# Designing an antibody Fv against a DUF2642 domain-containing protein from Bacillales

Target sequence: MNEKWNLNDPYVYGALNGLLNQPISVQTPRGSVRGMLRKVMPDHIVVQMGGAPFYIRINQIIWFKPEATRITPDSAE

Starting Fv, numbered sequentially along each chain: VH: QVQLQQSAAELARPGASVKMSCKASGYTFTGHYMHWIKQRPGQGLEWIGYINIGVGYIEYNQKFRDKTTLTADKSSSTAYMQLSSLTSEDSAVYYCARDSDTFVGSAYWGQGTLVTVSA VL: QAVVTQESALTTSPGETVTLTCRSSTGAVTTSNNANWVQEKPDHLFTGLIGGTSNRFPGVPARFSGSLIGDKAALTITGAQTEDEAIYFCALAYGKLMVFGGGTKLTVL

The two are predicted to dock like this:
């Protein structure tokens, strides 16, 4: 039997999913993390900083925002 | 050990629907994305879409949006793909593939389900 | 929609180093494209090799490495083995969407 559990802040996942594979900044109570958003899970996200994965619990996110890309942007027309 | 066991080959008529399954084992089903991929004979791979199992979000390749429906049953650790309004263009092998722990991608693949559409 | 292009075929010999490439029609491939590499062996046996441009999946031999070279993603096999004869697909992410390349048939000797 799978354990019953509920998503934290259920509407935030749509916003995070829209930022997959984009640079973001994430503010936690102890500081901010800037990197590439790689996964969105029910209880955490994965942000890659310089090749290293950073696992951030959803309930420790105060705010997040997309970052501007470099002068050679990743997204294509 | 991650394993993805897909349902048996399907033989169907044009205009029918088929629903195939992908039974997952060896990991926490709700902690991963499940992709679906199409391969026609002698052709490359086409990404159909994914379902983020634990969050419940689904993304489709627009080419397949009106053709496919992705679902999952968390209690049985099984992902499903339904193809509707079948045509000969839908004859292919269809794969499920799970992401890695870090990246949304296609790290672990099922053995494929052959769908044959014939009059 | 973006088109992802790979060499149709390459030939190498056991012990040699070979590099397969993956180009995006939309511009230079970057880490945002989350390049993935997948190996297809006979009878539709698919195995993921690399994700996130350069990160080998568990159990993948160290001879496989991923990188960005110029404007392309690249898969390098250092010291190719006869068992590496296969079709290799790349896939590039465009945000939450994914596009596969046409695949490269690698012949080893």
């Amino acid at each position: 039997m799978n354990e019953k559990w509920n998503l934290n802040d259920p509407y935030v996942y749509g916003a995070l999913n829209g930022l997959l594979n984009q640079p973001i900044s994430v503010q936690t109570p102890r500081g901010s993390v800037r990197g590439m958003l790689r996964k969105v899970m029910p209880d955490h996200i994965v942000v890659q900083m310089g090749g290293a994965p950073f696992y951030i619990r959803i309930n420790q996110i105060i705010w997040f925002k997309p970052e501007a890309t470099r002068i050679t942007p990743d997204s294509a027309e | 050990q991650v394993q993805l066991q897909q349902s048996a080959a399907e033989l169907a008529r044009p205009g029918a629907s088929v629903k195939m399954s992908c039974k997952a084992s060896g990991y926490t089903f709700t902690g991963h994305y499940m992709h679906w991929i199409k391969q026609r004979p002698g052709q490359g791979l086409e990404w159909i879409g994914y379902i983020n199992i634990g969050v419940g979000y689904i993304e489709y390749n627009q080419k397949f949006r009106d053709k496919t429906t992705l679902t999952a049953d968390k209690s049985s650790s099984t992902a499903y793909m339904q193809l509707s309004s079948l045509t000969s263009e839908d004859s292919a092998v269809y794969y499920c593939a799970r992401d890695s722990d870090t990246f949304v991608g296609s790290a672990y693949w099922g053995q494929g389900t052959l769908v044959t559409v014939s009059a | 929609q973006a088109v992802v292009t790979q060499e149709s075929a390459l030939t190498t010999s056991p012990g040699e180093t070979v590099t397969l490439t993956c180009r995006s029609s939309t511009g230079a491939v970057t880490t945002s494209n989350n390049a993935n590499w997948v190996q297809e062996k006979p009878d539709h046996l698919f195995t993921g090799l690399i994700g996130g441009t350069s990160n080998r999946f568990p159990g993948v031999p160290a001879r496989f490495s991923g990188s960005l070279i110029g404007d392309k993603a690249a898969l390098t096999i250092t010291g190719a083995q006869t068992e590496d004869e296969a079709i290799y697909f790349c896939a590039l992410a465009y945000g939450k969407l994914m596009v596969f390349g046409g695949g490269t048939k690698l012949t080893v000797l």

All structures and binding outcomes here were predicted by computation, and none was measured.

## 1. VH Y57L + VH D99Y

VH Y57L + VH D99Y made predicted binding far weaker than in the starting design, the first baseline. VH Y57 had rested against target Y13 and G14, hydrogen-bonding to the G14 backbone, while VH D99 formed a salt bridge with target K39. Leucine cannot make that hydrogen bond, and tyrosine lacks aspartate's charge. The variant could not be placed reliably, and either mutation could have been responsible.

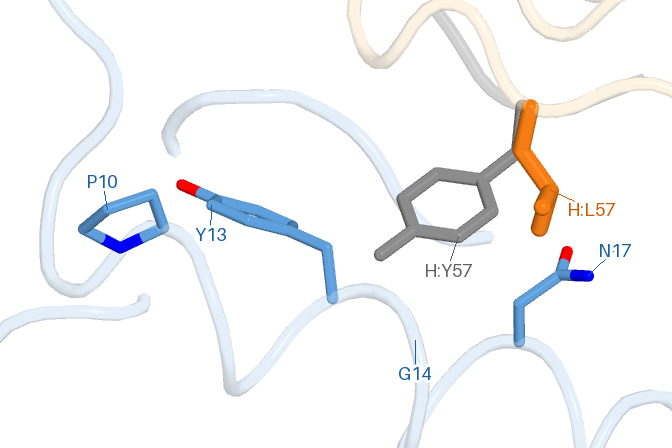
VH Y57L laid onto the earlier pose near target P10, Y13, G14 and N17, with the old side chain gray, the new one orange and target residues blue. Each close-up shows one of several predicted models, with close polar atoms joined by dashes; some don't hold up in repeat predictions, and the text doesn't count them.

## 2. VH N52D + VL T31S

VH N52D + VL T31S also brought a large predicted loss. VH N52 had hydrogen-bonded to the backbone of target V40, and the VL T31 backbone to target R38. No dependable pose emerged. Aspartate lacks asparagine's donor group, a plausible problem, although the serine was not tested separately.

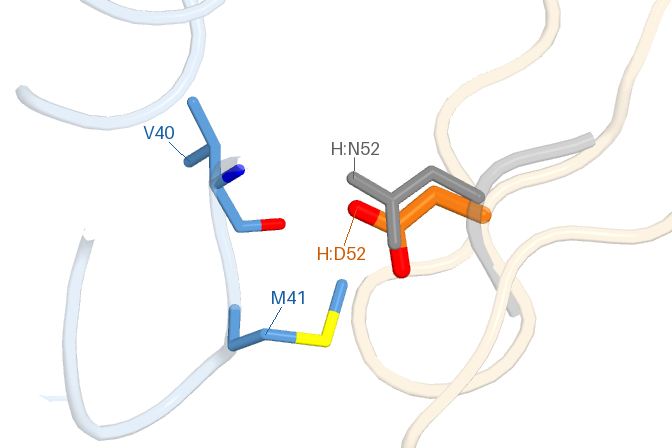
VH N52D laid onto the earlier pose beside target V40 and M41.

## 3. VL S32I

With VL S32I alone, predicted binding was stronger. In CDR-L1, serine had touched only target M36; isoleucine kept that contact and reached target P23 and T69, while VH Y50 settled against target L20. The larger, branched side chain probably fitted this fairly nonpolar patch better. This variant became the baseline.

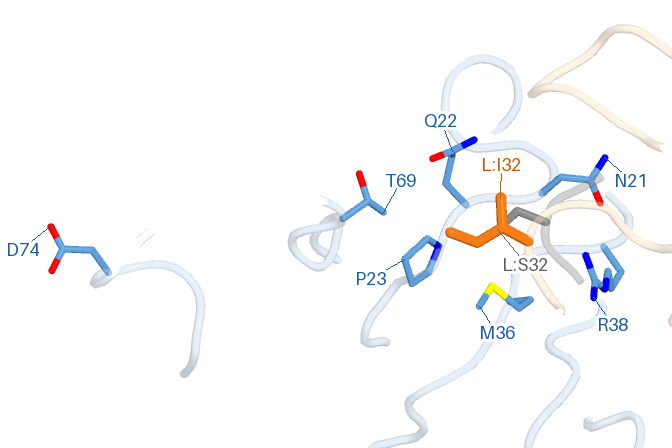
VL S32I among target residues including P23, M36 and T69.

## 4. VH D99N + VL I32R

VH D99N + VL I32R was predicted to diminish binding sharply. Neutral VH N99 only grazed target K39, losing the salt bridge, and VH Y33 also lost contact with that lysine. VL R32 kept target M36 and made a backbone hydrogen bond to target R38, but gave up P23 and T69. The missing charge pair is a likely cause, though placing arginine near target R38 may also have hurt.

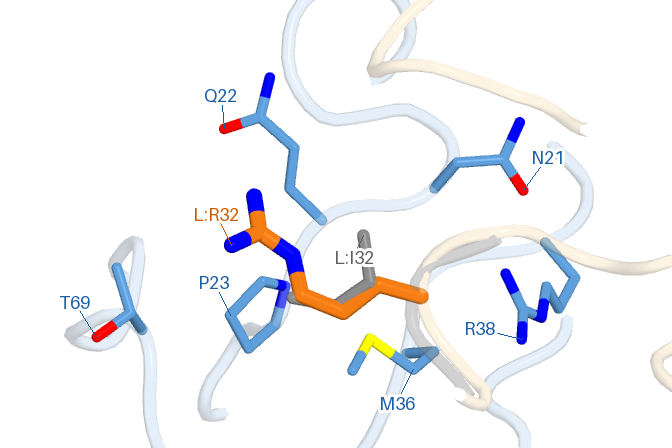
VL I32R near target P23, M36, R38 and T69.

## 5. VH Y33F + VL A93G

VH Y33F + VL A93G ranked far lower, and its binding geometry was uncertain. In CDR-H1, VH Y33 had lain against target K39 and M41 and hydrogen-bonded to the V40 backbone; VL A93 had touched target N21. The pair removed only a hydroxyl and a methyl group, suggesting that at least one of them mattered greatly.

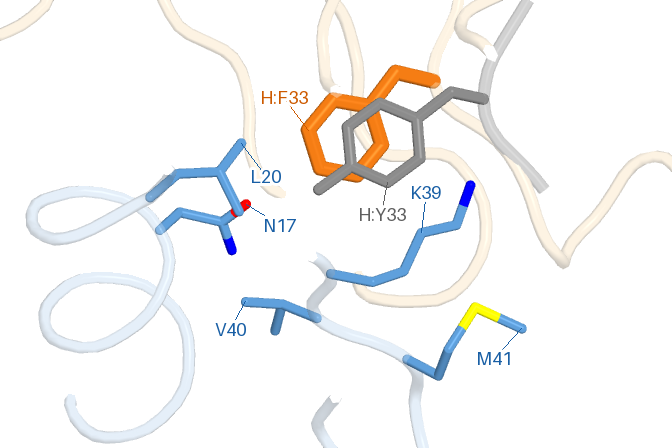
VH Y33F beside target K39, V40 and M41.

## 6. VL G95M + VL K96N

Predicted binding was weaker with VL G95M + VL K96N, both in CDR-L3. Methionine preserved glycine's backbone hydrogen bond to target N21 and added contact with Q22. Asparagine touched target L20, whereas lysine had touched N17. VH Y33 also reached target L20, and VL I32 lost target P23. These mixed changes offered no clear explanation.

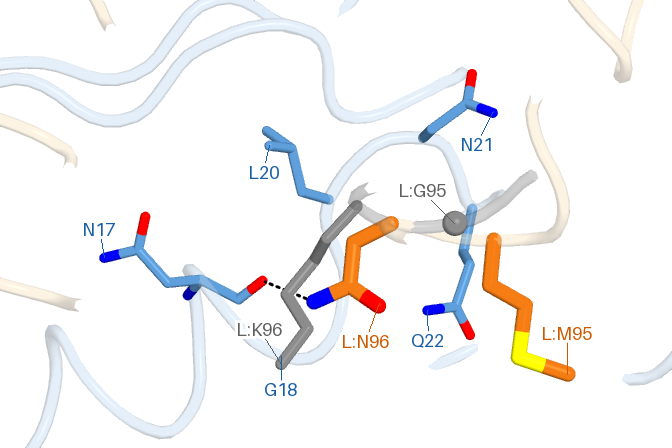
VL G95M + VL K96N near target N17, L20, N21 and Q22.

## 7. VH V104D + VL N34Q

VH V104D + VL N34Q was predicted to destabilize the complex severely. In CDR-H3, valine had nestled against target L20 and K39, but aspartate held no lasting contact. VL Q34 stayed against target R38 and added a hydrogen bond to it, while VL T31 lost its own; VH Y33 gained target L20. A carboxylate probably suited the nonpolar surface of leucine poorly, even with a lysine nearby.

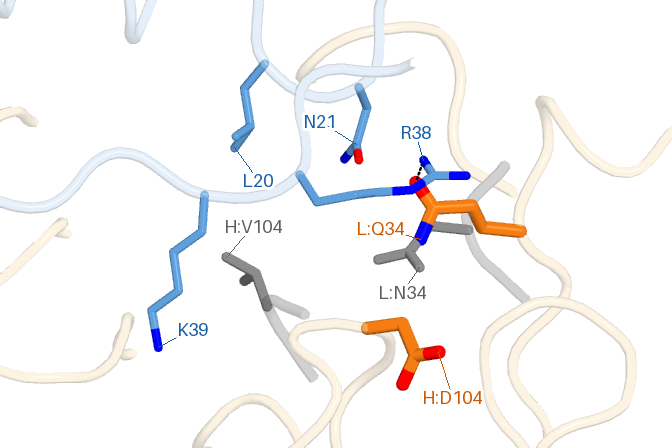
VH V104D + VL N34Q near target L20, N21, R38 and K39.

## 8. VH Y57H + VH A107E

VH Y57H + VH A107E gave a predicted gain. In CDR-H2, tyrosine had spanned target Y13, G14 and N17, with a hydrogen bond to the G14 backbone; histidine touched only N17. VH 107 had no persistent target contact before or after. A smaller polar ring may suit N17, but the contacts did not explain the gain, so both mutations entered the baseline with the credit unassigned.

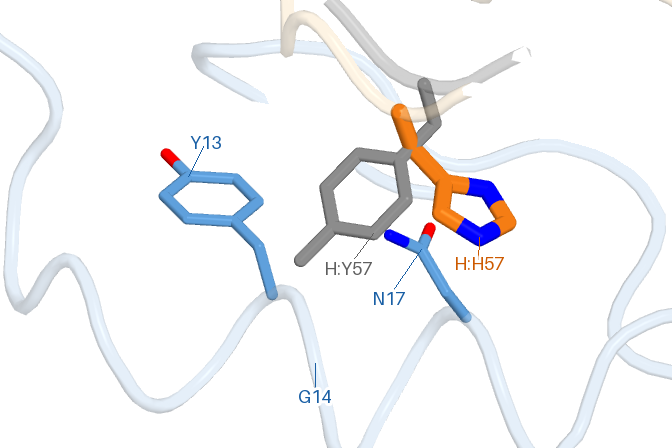
VH Y57H beside target Y13, G14 and N17.

## 9. VH M34I

VH M34I left predicted binding essentially unchanged. Neither methionine nor isoleucine engaged the target, consistent with a conservative swap outside the interface. The baseline kept methionine.

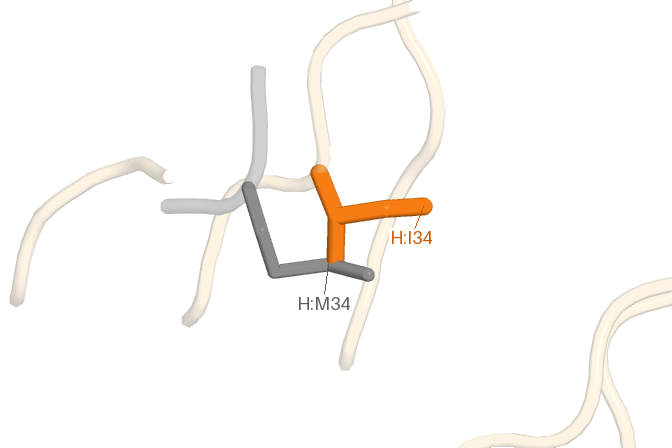
VH M34I, with no target residue close enough to draw.

## 10. VH G105D + VH S106A

VH G105D + VH S106A was predicted to boost binding. Neither CDR-H3 position made sustained contact with the target in either form. Elsewhere, VH T102 lost a hydrogen bond to target Y55, VL I32 lost target P23, and VL N34 lost target R38. Contacts therefore could not account for the gain, which might reflect loop shape or overall charge. Both mutations were carried forward.

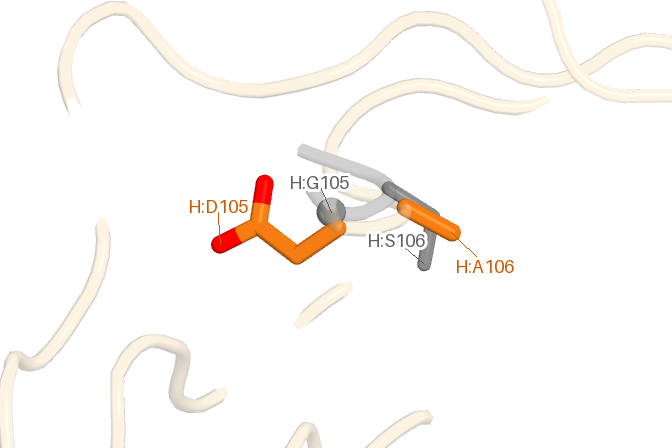
VH G105D + VH S106A, with no target residue close enough to draw.

## 11. VL T31D + VL I32T

VL T31D + VL I32T ranked about level with the baseline and was not kept. VL D31 retained the hydrogen bond to target R38, which uses the binder's backbone. VL T32 held target M36 but not T69, while VH Y50 and VH T102 lost target L20 and P53, respectively. Threonine's branched shape may partly substitute for isoleucine, or the new charge near target R38 may have offset a loss.

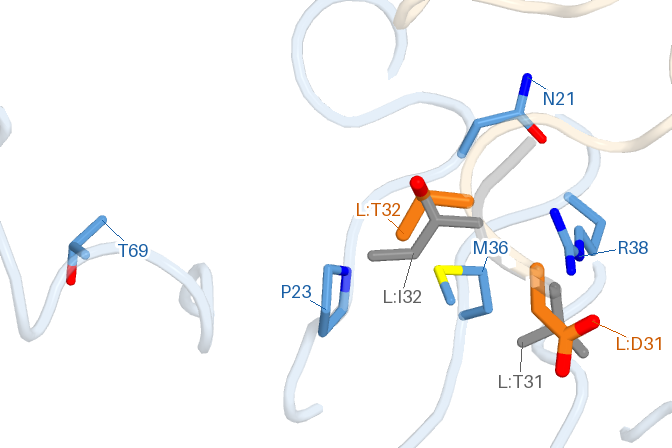
VL T31D + VL I32T near target M36, R38 and T69.

## 12. VH F103Q + VL I32N

VH F103Q + VL I32N led to a predicted loss. Phenylalanine had covered target R38 and Q48, but glutamine touched only R38. VL N32 retained target M36 without T69, and VH Y50 lost target L20. Two hydrophobic side chains had become amides, perhaps sacrificing packing without a compensating polar bond; their separate effects were unresolved.

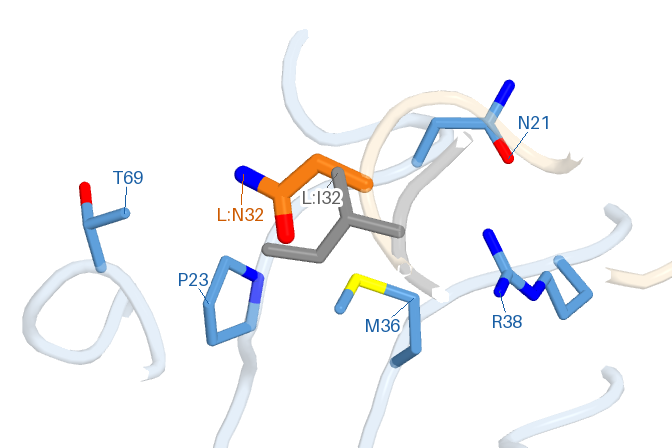
VL I32N near target P23, M36, R38 and T69.

## 13. VH F103D

VH F103D made little difference to predicted binding. Aspartate gave up target Q48 but stayed against R38 and formed a salt bridge with it. VL N34 regained target R38, VL K96 shifted from target L20 to N17, and VH D101 lost its backbone hydrogen bond to target K39. Charge pairing apparently made up for the ring, which glutamine could not have done in the same way. Phenylalanine stayed in the baseline.

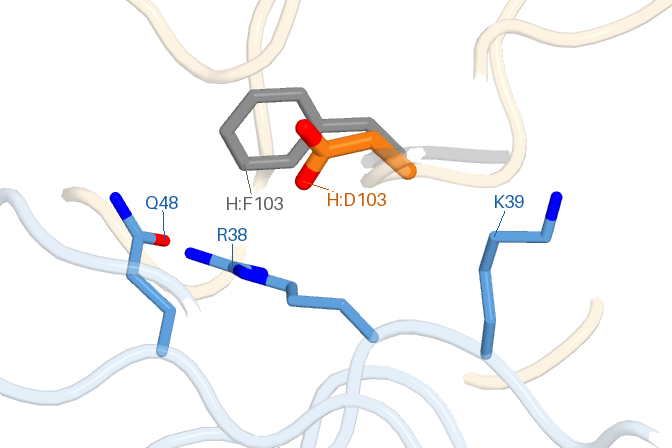
VH F103D beside target R38, K39 and Q48.

## 14. VH T102V + VL A28V

Predicted binding held steady with VH T102V + VL A28V. VH V102 leaned on target P53 just as the similarly shaped threonine had, suggesting that the hydroxyl was dispensable. VL 28 had no regular target contact as either residue. Neither mutation was adopted.

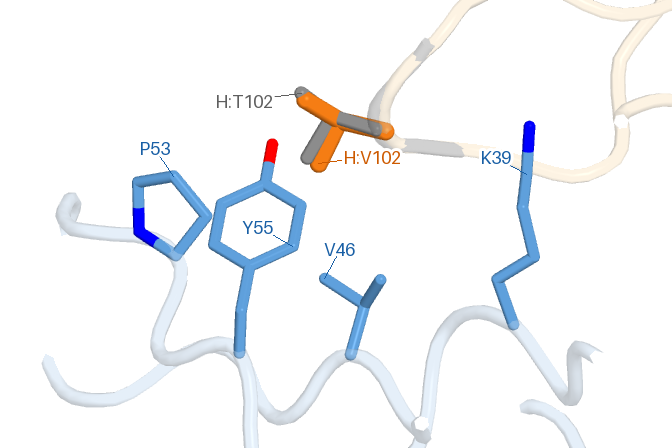
VH T102V near target K39, V46, P53 and Y55.

## 15. VH Y33G + VH F103W

VH Y33G + VH F103W made predicted binding much weaker. Glycine abandoned tyrosine's contact with target K39 and its hydrogen bond to the V40 backbone, whereas tryptophan still covered target R38 and Q48. VH D101 lost its backbone bond to target K39, VH V104 lost that lysine too, and VH Y50 lost target L20, although VH T102 bonded to target Y55. Removing the tyrosine seems the likelier cause, but tryptophan's bulk may have contributed.

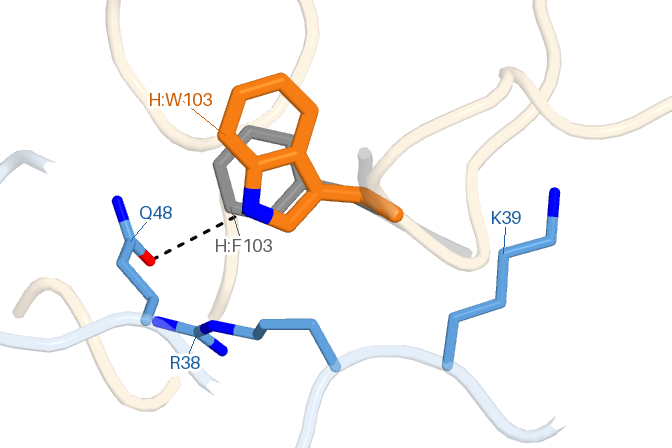
VH F103W beside target R38, K39 and Q48.

## 16. VH H57Y + VH V104P

A large predicted loss followed VH H57Y + VH V104P. The restored tyrosine touched target G14 and N17 but lacked the hydrogen bond to N17 that histidine made in this baseline. Proline kept target L20 while trading K39 for R38. VH Y33 gained target L20, VH N52 bonded to target N17, and VH V55 lost target M41. Since earlier baselines had tolerated VH Y57, proline's constraint on CDR-H3 is the stronger suspect.

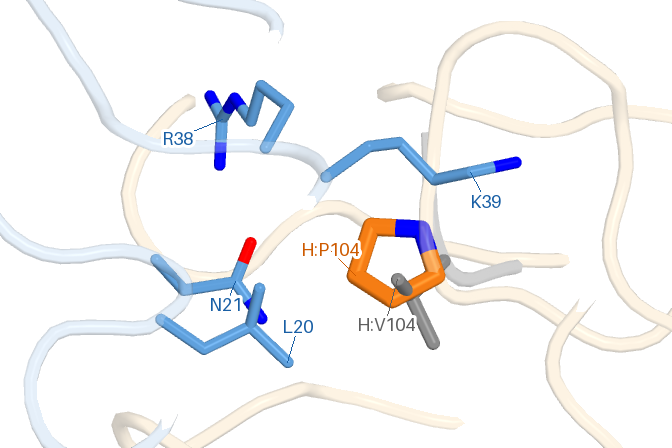
VH V104P near target L20, N21, R38 and K39.

## 17. VH Y33W + VL K96M

VH Y33W + VL K96M ranked far lower, with no trustworthy model of the complex. VH Y33 had engaged target K39 and the V40 backbone, and VL K96 had touched target L20. Tryptophan is bulkier than tyrosine and lacks its hydroxyl, so it may not have fitted, though the lost lysine charge could also have mattered.

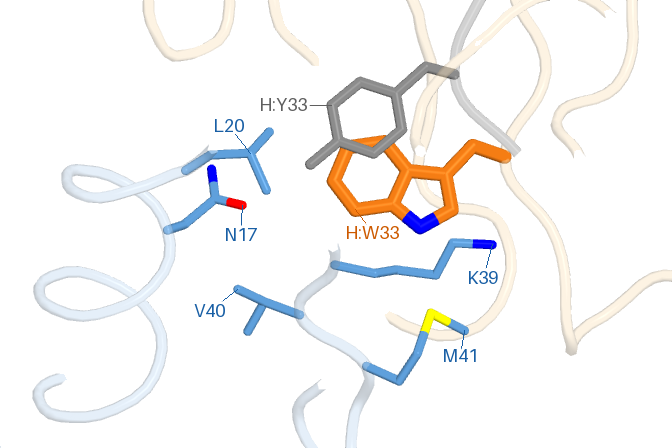
VH Y33W near target L20, K39, V40 and M41.

## The final design and what this target wants

Variant 10 was the best design, carrying VH Y57H + VH G105D + VH S106A + VH A107E + VL S32I. It ranked far higher than the start, with a confidently modelled interface.

Final sequence: VH: QVQLQQSAAELARPGASVKMSCKASGYTFTGHYMHWIKQRPGQGLEWIGYINIGVGHIEYNQKFRDKTTLTADKSSSTAYMQLSSLTSEDSAVYYCARDSDTFVDAEYWGQGTLVTVSA VL: QAVVTQESALTTSPGETVTLTCRSSTGAVTTINNANWVQEKPDHLFTGLIGGTSNRFPGVPARFSGSLIGDKAALTITGAQTEDEAIYFCALAYGKLMVFGGGTKLTVL

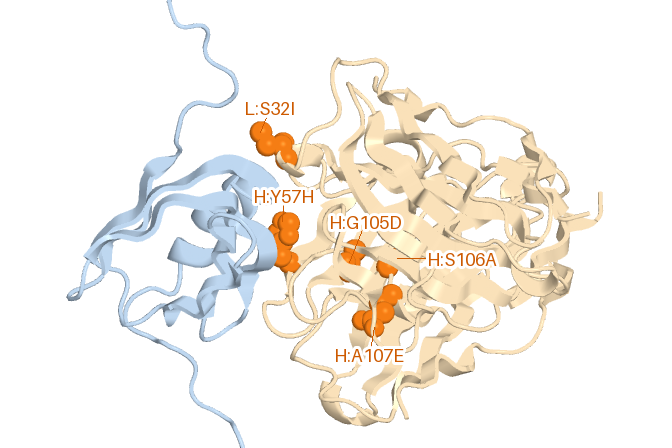
The final complex, with the target pale blue, the binder pale orange and side chains that differ from the start as orange spheres.

The predictions favor a binder centered on the target strand running through R38, K39 and V40. Target K39 paired with the carboxylate of VH D99, accepted contact from VH Y33 and VH V104, and hydrogen-bonded to the backbones of VH S100 and VH D101. VH Y33 and VH N52 bonded to the target V40 backbone. Tyrosine at VH 33, asparagine at VH 52, aspartate at VH 99 and valine at VH 104 appear worth keeping: every variant replacing one ranked far lower, although each carried a second mutation.

Around this core, the predictions favor branched, nonpolar isoleucine at VL 32 against target M36, the only gain traced to a single mutation. VH H57 and VH Y50 offered polar rings to target N17, and VH V55 covered target Y13, M41 and P42. Target R38 accepted phenylalanine or aspartate at VH 103, and target P53 accepted threonine or valine at VH 102. The backbones of VL T31 and VL G95 bonded to target R38 and N21, respectively. The D105, A106 and E107 stretch of VH accompanied predicted gains without steady contact of its own.

The predictions argue against removing the charge facing target K39, losing the hydrogen-bonding groups facing the V40 backbone, or putting aspartate or proline at VH 104 beside target L20.